# Fitting a nanobody to a phage tail assembly chaperone

A binder that covers a greasy patch also has to deal with the charges around it. Burying hydrocarbon is usually rewarding, but pulling water off a charged group without offering it a partner is costly. This site on the phage XkdN-like tail assembly chaperone (TAC) from Paenibacillus aquistagni posed just that problem: its helices presented methionine, leucine, isoleucine and phenylalanine side chains beside exposed charges and an acidic loop.

Target sequence: MNRDPRLTLADLVAKKLQKQEKKRKTKDYFVPSLEGNVLIEQPEEAIVLKSMDMMGDGNLTSIVAAYDYLIYNSIAVFRDPELHKEYEIIDPIDIVSALLELNERFQIGEAITKMSGIEDLGNDVKN

Starting nanobody: QVQLVESGGGLVRPGGSLRLSCAASGSGFYIPSMGWYRQAPGKQRELVARIIIRWMKEYADSVKGRFTISRDNAKNAVYLQMNSLKPEDTAVYYCNAIIVTKEVDEYWGQGTQVTVSS

Backbone model:
Amino acid sequence: MNRDPRLTLADLVAKKLQKQEKKRKTKDYFVPSLEGNVLIEQPEEAIVLKSMDMMGDGNLTSIVAAYDYLIYNSIAVFRDPELHKEYEIIDPIDIVSALLELNERFQIGEAITKMSGIEDLGNDVKN
Amino acid sequence: QVQLVESGGGLVRPGGSLRLSCAASGSGFYIPSMGWYRQAPGKQRELVARIIIRWMKEYADSVKGRFTISRDNAKNAVYLQMNSLKPEDTAVYYCNAIIVTKEVDEYWGQGTQVTVSS
Repeated sequence: MNRDPRLTLADLVAKKLQKQEKKRKTKDYFVPSLEGNVLIEQPEEAIVLKSMDMMGDGNLTSIVAAYDYLIYNSIAVFRDPELHKEYEIIDPIDIVSALLELNERFQIGEAITKMSGIEDLGNDVKN
Repeated sequence: QVQLVESGGGLVRPGGSLRLSCAASGSGFYIPSMGWYRQAPGKQRELVARIIIRWMKEYADSVKGRFTISRDNAKNAVYLQMNSLKPEDTAVYYCNAIIVTKEVDEYWGQGTQVTVSS
């Protein structure tokens, strides 16, 4: 019976270089209310984890807040200061609700979690 | 207008199984919550199980381990597999959904009778 060789330090160091060259996933996403596409960029793991903490109580208000956070950190054009100035945005996160309908915030947020590999955890929230 | 259509109720002996189904008709919405409530005669309606978004599941303590909720987003449907049924599970079971367009609305099915009896 053959066993796969144990990874060495050199093997793991080589993986770092491979991972650094790997580009983040991106996805064009059509937004009906804006009649156009936005470019969604896969967020960093820390962003995804914070969003999961934000929505952990299962309340819809917390979930949409977590999705707004994901959207803001995944769509670079939404972070453009000139856009915020034009929409008179004081708190940057408010650009998300200023541009998107409520159902679109849920739908885009869900698409971002799917890009990040968070599709079907099935965890119980409470009992 | 959104309509919830339930099916799968009936009469079963203790220890038996039933599978409830509920589908939301229509388009142009997102459904952050789908699930099941039940009401026995003389009792208040109580949560049985629900799925919040795609992955957060909640069960009443009385059904945990016996009932399993699942969801098919392509069909806008939710399913309740009820195993090891007991006489105290006898009730009318109602599908419930929170549906989002530009605003949030709550919808209820008409109810389906589940009777667990010798």

All structures and binding effects here were computed from modelled interfaces, not measured. A script chose the swaps, and each variant was made from the running best and compared with it. Numbering is sequential along each chain, with no antibody scheme.

At the start, the binder's CDR1 and CDR3 loops both leaned on target Phe106. CDR2 reached from target Met55 and Ile63 to Glu110, Lys114 and the loop around Leu121.

## Trp55 to Phe and Lys102 to Arg

The predicted affinity conferred by Trp55 to Phe with Lys102 to Arg trailed that of the starting design. In CDR2, Phe55 still packed against target Met55 and Leu121 and added Ile118, but a backbone hydrogen bond to target Asn123 disappeared. In CDR3, Arg102 formed a salt bridge with target Glu101. The lost bond may have outweighed the gains, though either swap could have been responsible.

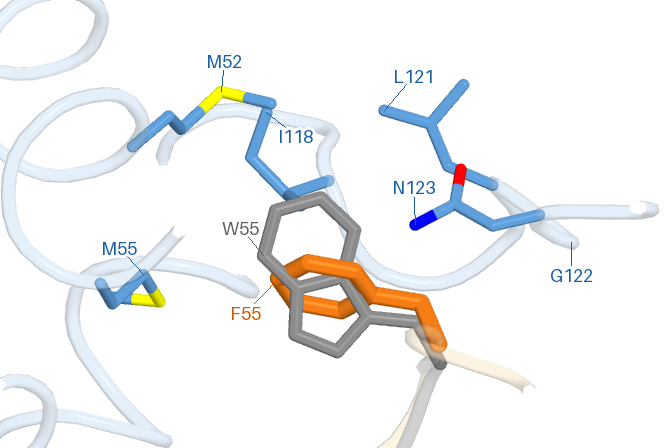
Trp55 to Phe near target Met55, Ile118, Leu121 and Asn123, with the old side chain gray, the new one orange and target residues blue. Each close-up shows one of several predicted models, with close polar atoms joined by dashes; the description keeps to bonds found in a majority of the models.

## Trp55 to Phe and Thr101 to Gly

With Trp55 to Phe and Thr101 to Gly, computed affinity sank below the running best. Binder Phe55 again traded the bond to target Asn123 for contact with Ile118. Binder Gly101 lost threonine's backbone hydrogen bond to target Asn103, and neighbouring Lys102 came off target Glu101. Glycine's flexibility may have loosened CDR3.

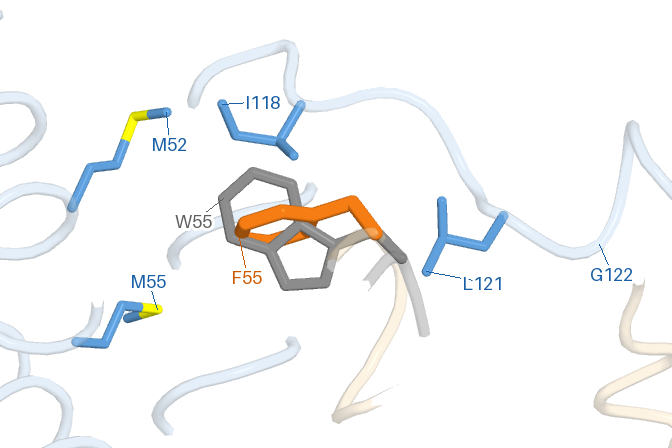
Trp55 to Phe beside target Met52, Met55, Ile118 and Leu121.

## Met56 to Ile and Val100 to Tyr

The variant carrying Met56 to Ile and Val100 to Tyr lost a great deal of predicted affinity. Binder Met56 had rested on target Met55 and Ile63, and binder Val100 on target Leu102, Asn103 and Phe106. The new complex could not be modelled reliably. A branched isoleucine or a much larger tyrosine might have fitted poorly against these patches.

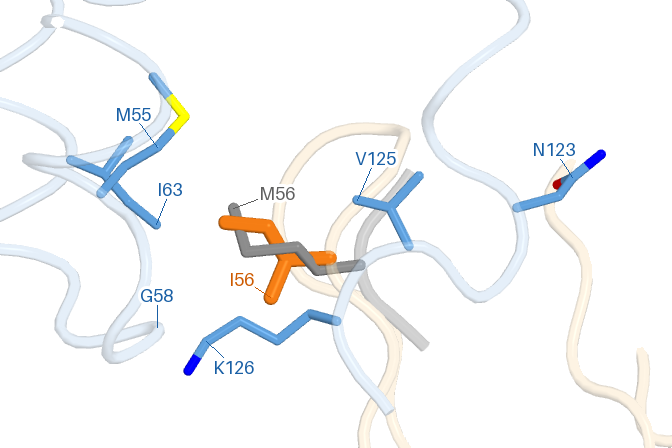
Met56 to Ile near target Met55, Gly58 and Ile63.

## Lys102 to Glu

The modelled affinity conferred by Lys102 to Glu fell short of the running best. The lysine had lain against target Glu101, whereas the glutamate hardly reached it, plausibly because like charges repel. A new hydrogen bond from binder Tyr30 to target Glu110 did not make up the difference.

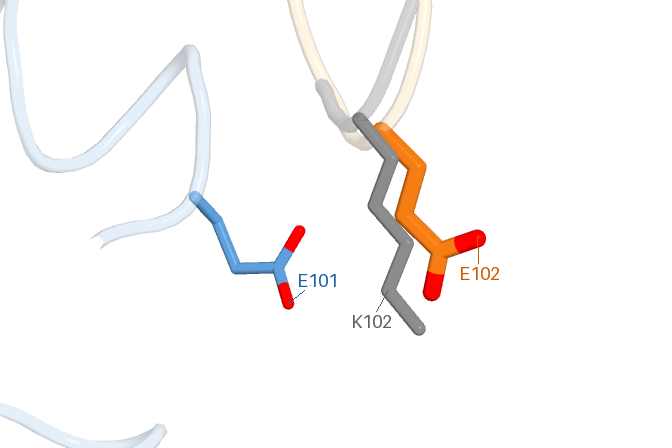
Lys102 to Glu beside target Glu101.

## Ile52 to Phe and Arg54 to Ile

With Ile52 to Phe and Arg54 to Ile, predicted affinity sank far below the running best. In CDR2, Ile52 had only grazed target Gly58 and Ile63, while Arg54 had made a salt bridge with target Glu110. No dependable binding geometry emerged. Removing the charge, adding a bulky ring, or both could have been the cause.

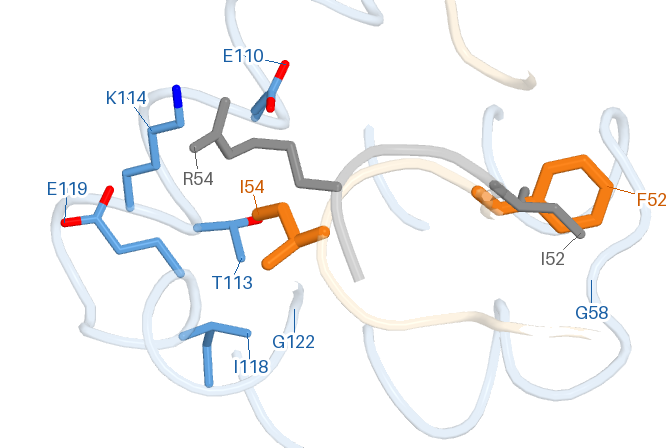
Ile52 to Phe and Arg54 to Ile with target Gly58, Glu110 and Lys114.

## Lys57 to Tyr

The Lys57 to Tyr variant roughly kept its predicted affinity. This CDR2 lysine had skimmed the target loop from Gly122 to Val125, and tyrosine settled against both ends of that stretch. The extra packing apparently counted for little, and the swap was not kept.

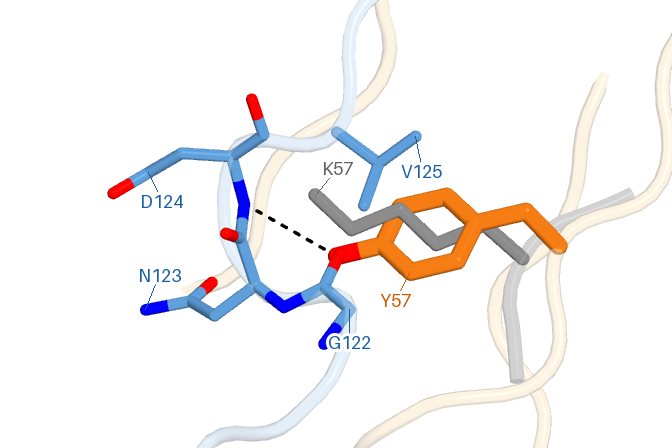
Lys57 to Tyr along the target loop from Gly122 to Val125.

## Lys57 to Arg and Glu58 to Asp

The computed affinity conferred by Lys57 to Arg with Glu58 to Asp about equalled that of the running best. Binder Arg57 hydrogen-bonded to the backbone of target Leu121, while neither acid at binder position 58 made steady contact. Binder Ile52 gained packing on target Gly58 as binder Met56 lost target Ile63, so the changes may have cancelled. The starting design remained the running best.

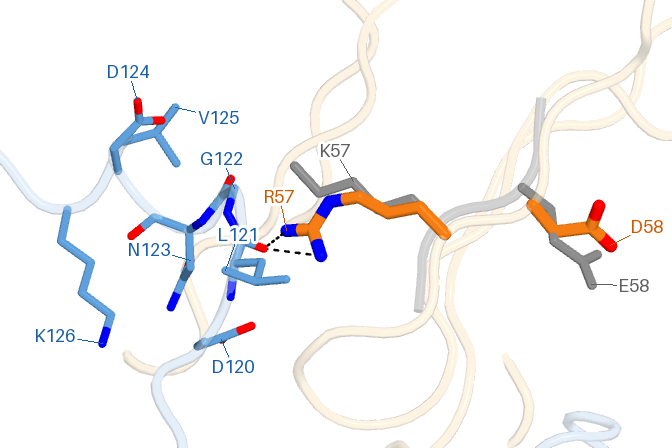
Lys57 to Arg and Glu58 to Asp beside the target loop from Asp120 to Lys126.

## Pro32 to Gly

The Pro32 to Gly variant's predicted affinity rose above the running best. This CDR1 proline had packed against target Leu60 and Phe106, whereas glycine only brushed Leu60. However, binder Ile53 now reached target Phe106. Removing proline's rigid ring may have let the loops settle more comfortably on the hydrophobic patch. Gly32 was carried forward.

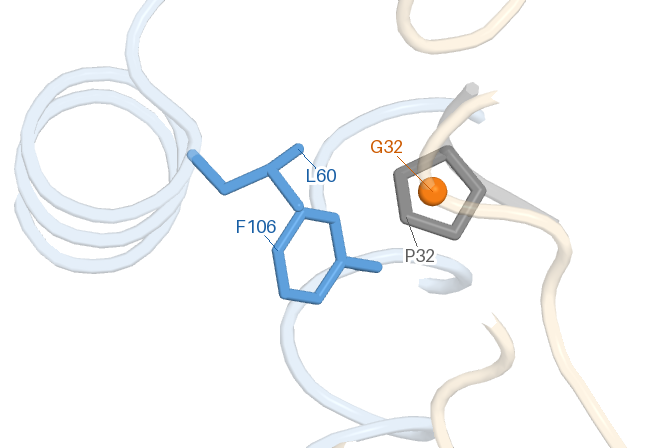
Pro32 to Gly near target Leu60 and Phe106.

## Ile52 to Glu and Trp55 to Leu

The variant with Ile52 to Glu and Trp55 to Leu lost much of its modelled affinity. In the running best, binder Ile52 sat against target Gly58, and binder Trp55 against target Leu121. The variant could not be placed with confidence. A charge in largely nonpolar surroundings and the loss of an aromatic face were both plausible costs.

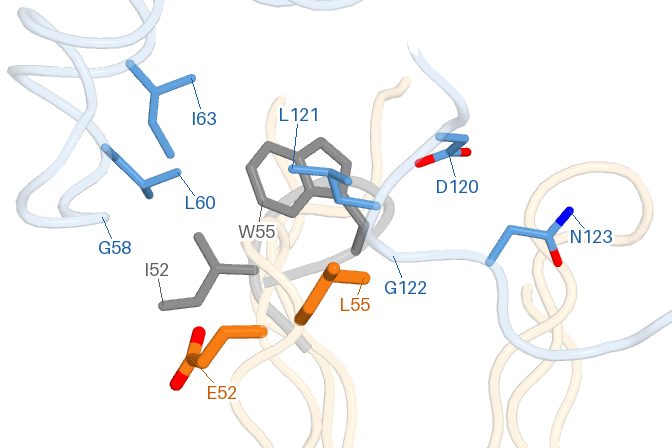
Ile52 to Glu and Trp55 to Leu with target Gly58, Leu60, Ile63 and Leu121.

## Thr101 to Ser

The predicted affinity conferred by Thr101 to Ser roughly matched that of the running best. Both residues made the same backbone hydrogen bond to target Asn103, suggesting that threonine's methyl group was dispensable. The running best retained Thr101.

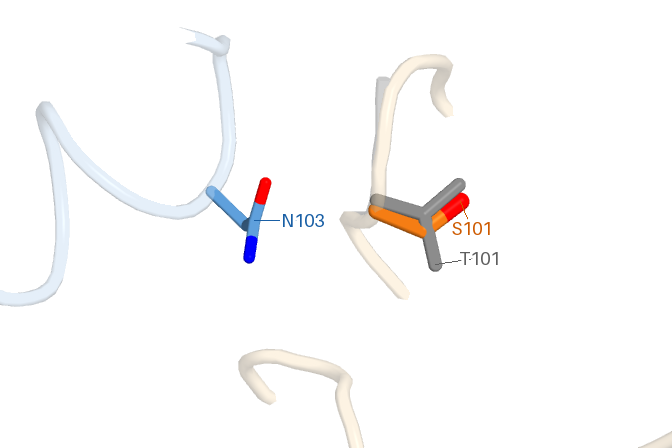
Thr101 to Ser beside target Asn103.

## Gly32 to Lys and Ile53 to Leu

With Gly32 to Lys and Ile53 to Leu, computed affinity dropped far below the running best. Binder Gly32 had been near target Leu60, and binder Ile53 had packed against target Ile63 and Phe106. The new arrangement was too uncertain to read. Lysine may have brought an unwelcome charge to this greasy patch, or leucine's different branching may have spoiled the fit.

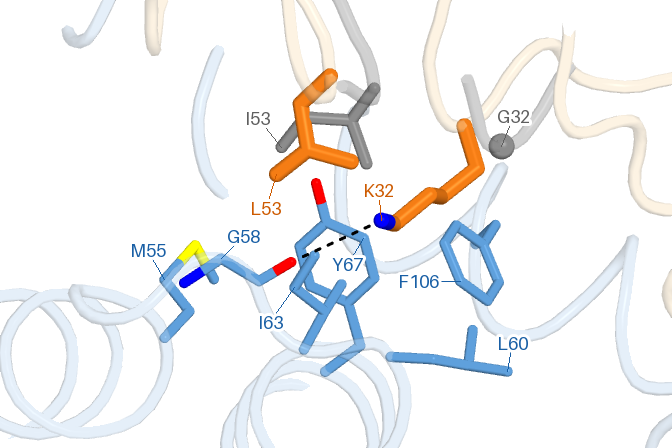
Gly32 to Lys and Ile53 to Leu near target Leu60, Ile63 and Phe106.

## Arg54 to His and Val100 to Leu

The variant with Arg54 to His and Val100 to Leu kept about the same predicted affinity. Binder Arg54 had formed salt bridges with target Glu110 and Asp120, but lay close to the target's positive Lys114. Histidine touched both acids and hydrogen-bonded to Glu110, perhaps giving up attraction and repulsion together. Binder Leu100 preserved valine's contacts. Neither swap was carried forward from this variant.

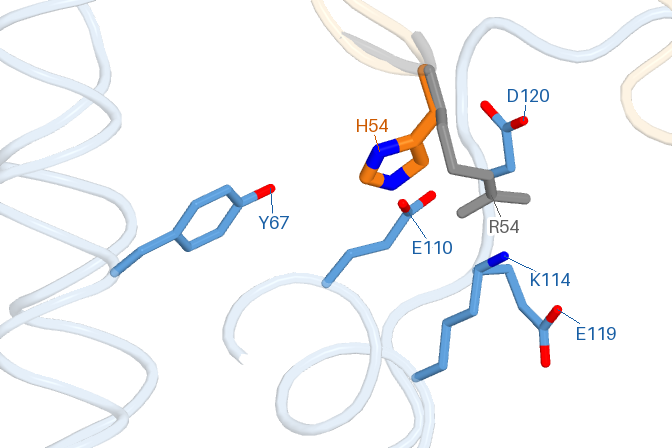
Arg54 to His among target Glu110, Lys114 and Asp120.

## Ile52 to Leu

The modelled affinity conferred by Ile52 to Leu trailed the running best by a wide margin. Isoleucine had rested on target Gly58, and its isomer gave no trustworthy complex. That modest contact did not explain so large an effect, though isoleucine's branching near the backbone may have helped shape CDR2. Losing it could also have contributed to the earlier drops with Phe and Glu here.

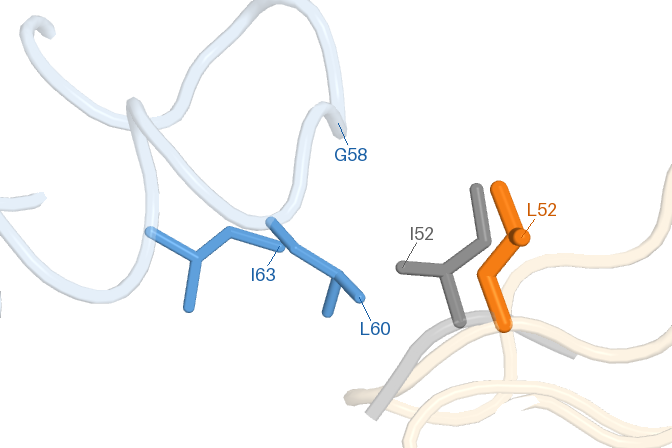
Ile52 to Leu near target Gly58, Leu60 and Ile63.

## Arg54 to His and Trp55 to Phe

With Arg54 to His and Trp55 to Phe, predicted affinity climbed above the running best. In place of arginine's salt bridges, binder His54 hydrogen-bonded to target Thr113 and the backbone of Ile118, and its own backbone paired with that of target Leu121. Where tryptophan had packed only against target Leu121, phenylalanine also reached target Met52, Met55 and Ile118. Binder Lys57 came to rest on target Leu121 too.

Neither swap had brought a gain with other partners, so the two smaller side chains may together have let CDR2 sit closer. Neither was tested alone, however, and the earlier Phe55 variants still had Pro32. Both swaps were kept.

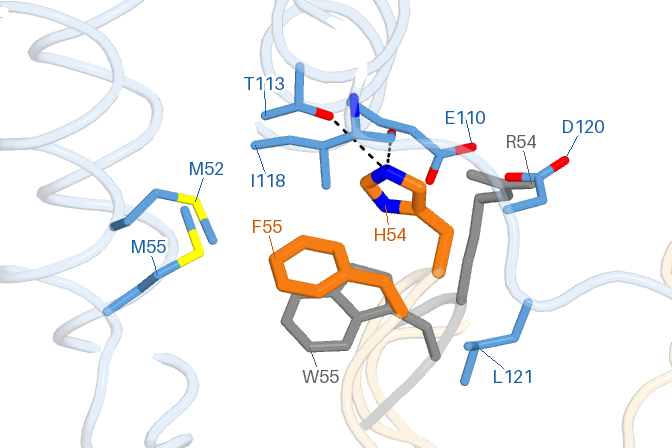
Arg54 to His and Trp55 to Phe with target Met52, Met55, Thr113, Ile118 and Leu121.

## Gly32 to Phe and Ile51 to Leu

The variant with Gly32 to Phe and Ile51 to Leu gained predicted affinity. Binder Phe32 covered target Leu60, Ile63 and Phe106, a patch that glycine had scarcely touched. In CDR2, Ile51 had grazed target Leu121, and its replacement made no lasting contact.

Nearby, binder Ile52 and Ile53 let go of target Gly58 and Phe106, respectively. Binder His54 exchanged its hydrogen bond to target Ile118 for one to Asp120, and Arg71 in the binder's framework bonded to the backbone of target Leu121. Hydrophobic burial by the new ring was a plausible reason for the gain, although Leu51 may have helped indirectly. Both swaps were kept.

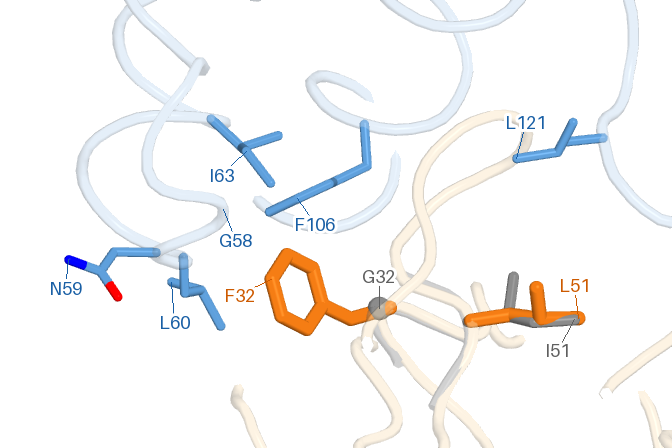
Gly32 to Phe and Ile51 to Leu with target Leu60, Ile63, Phe106 and Leu121.

## The final design

The best design overall differed from the start by Pro32 to Phe, Ile51 to Leu, Arg54 to His and Trp55 to Phe. Its predicted affinity far exceeded the starting nanobody's, and its interface was modelled with confidence.

Final sequence: QVQLVESGGGLVRPGGSLRLSCAASGSGFYIFSMGWYRQAPGKQRELVARLIIHFMKEYADSVKGRFTISRDNAKNAVYLQMNSLKPEDTAVYYCNAIIVTKEVDEYWGQGTQVTVSS

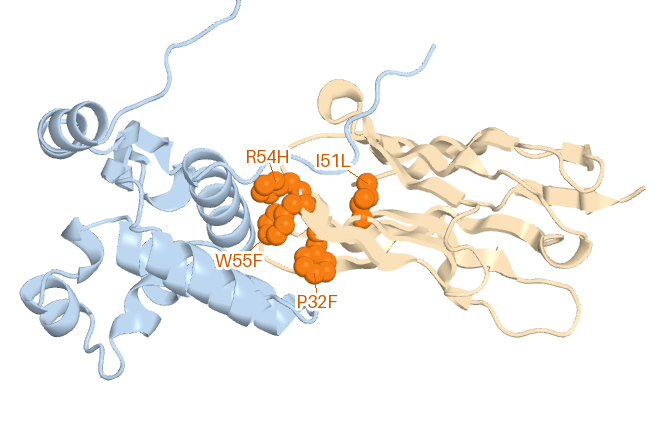
The final complex, with the target pale blue, the binder pale orange and the side chains that differ from the start as orange spheres.

## What this target wants from a binder

The predictions favored aromatic cover for the hydrophobic patches: binder Phe32 over target Leu60, Ile63 and Phe106, and binder Phe55 against target Met52, Met55 and Ile118. Each arrived with a partner, Leu51 and His54 respectively. Among the mixed charges of target Glu110, Lys114 and Asp120, the favored design used that compact, hydrogen-bonding histidine.

Binder Tyr30, Ile53, Met56 and Val100 supplied further packing. In CDR3, the predictions tolerated Val or Leu at 100, and Thr or Ser at 101, which both preserved the backbone bond to target Asn103. Binder position 57 appeared permissive.

The clearest things to avoid were an acid at binder position 102, facing target Glu101, and replacing binder Ile52, even with leucine. The predictions also disfavored variants with Lys32, Leu53, Ile54, Leu55, Ile56, Tyr100 or Gly101 in the binder, though each came with another swap and could not be blamed alone.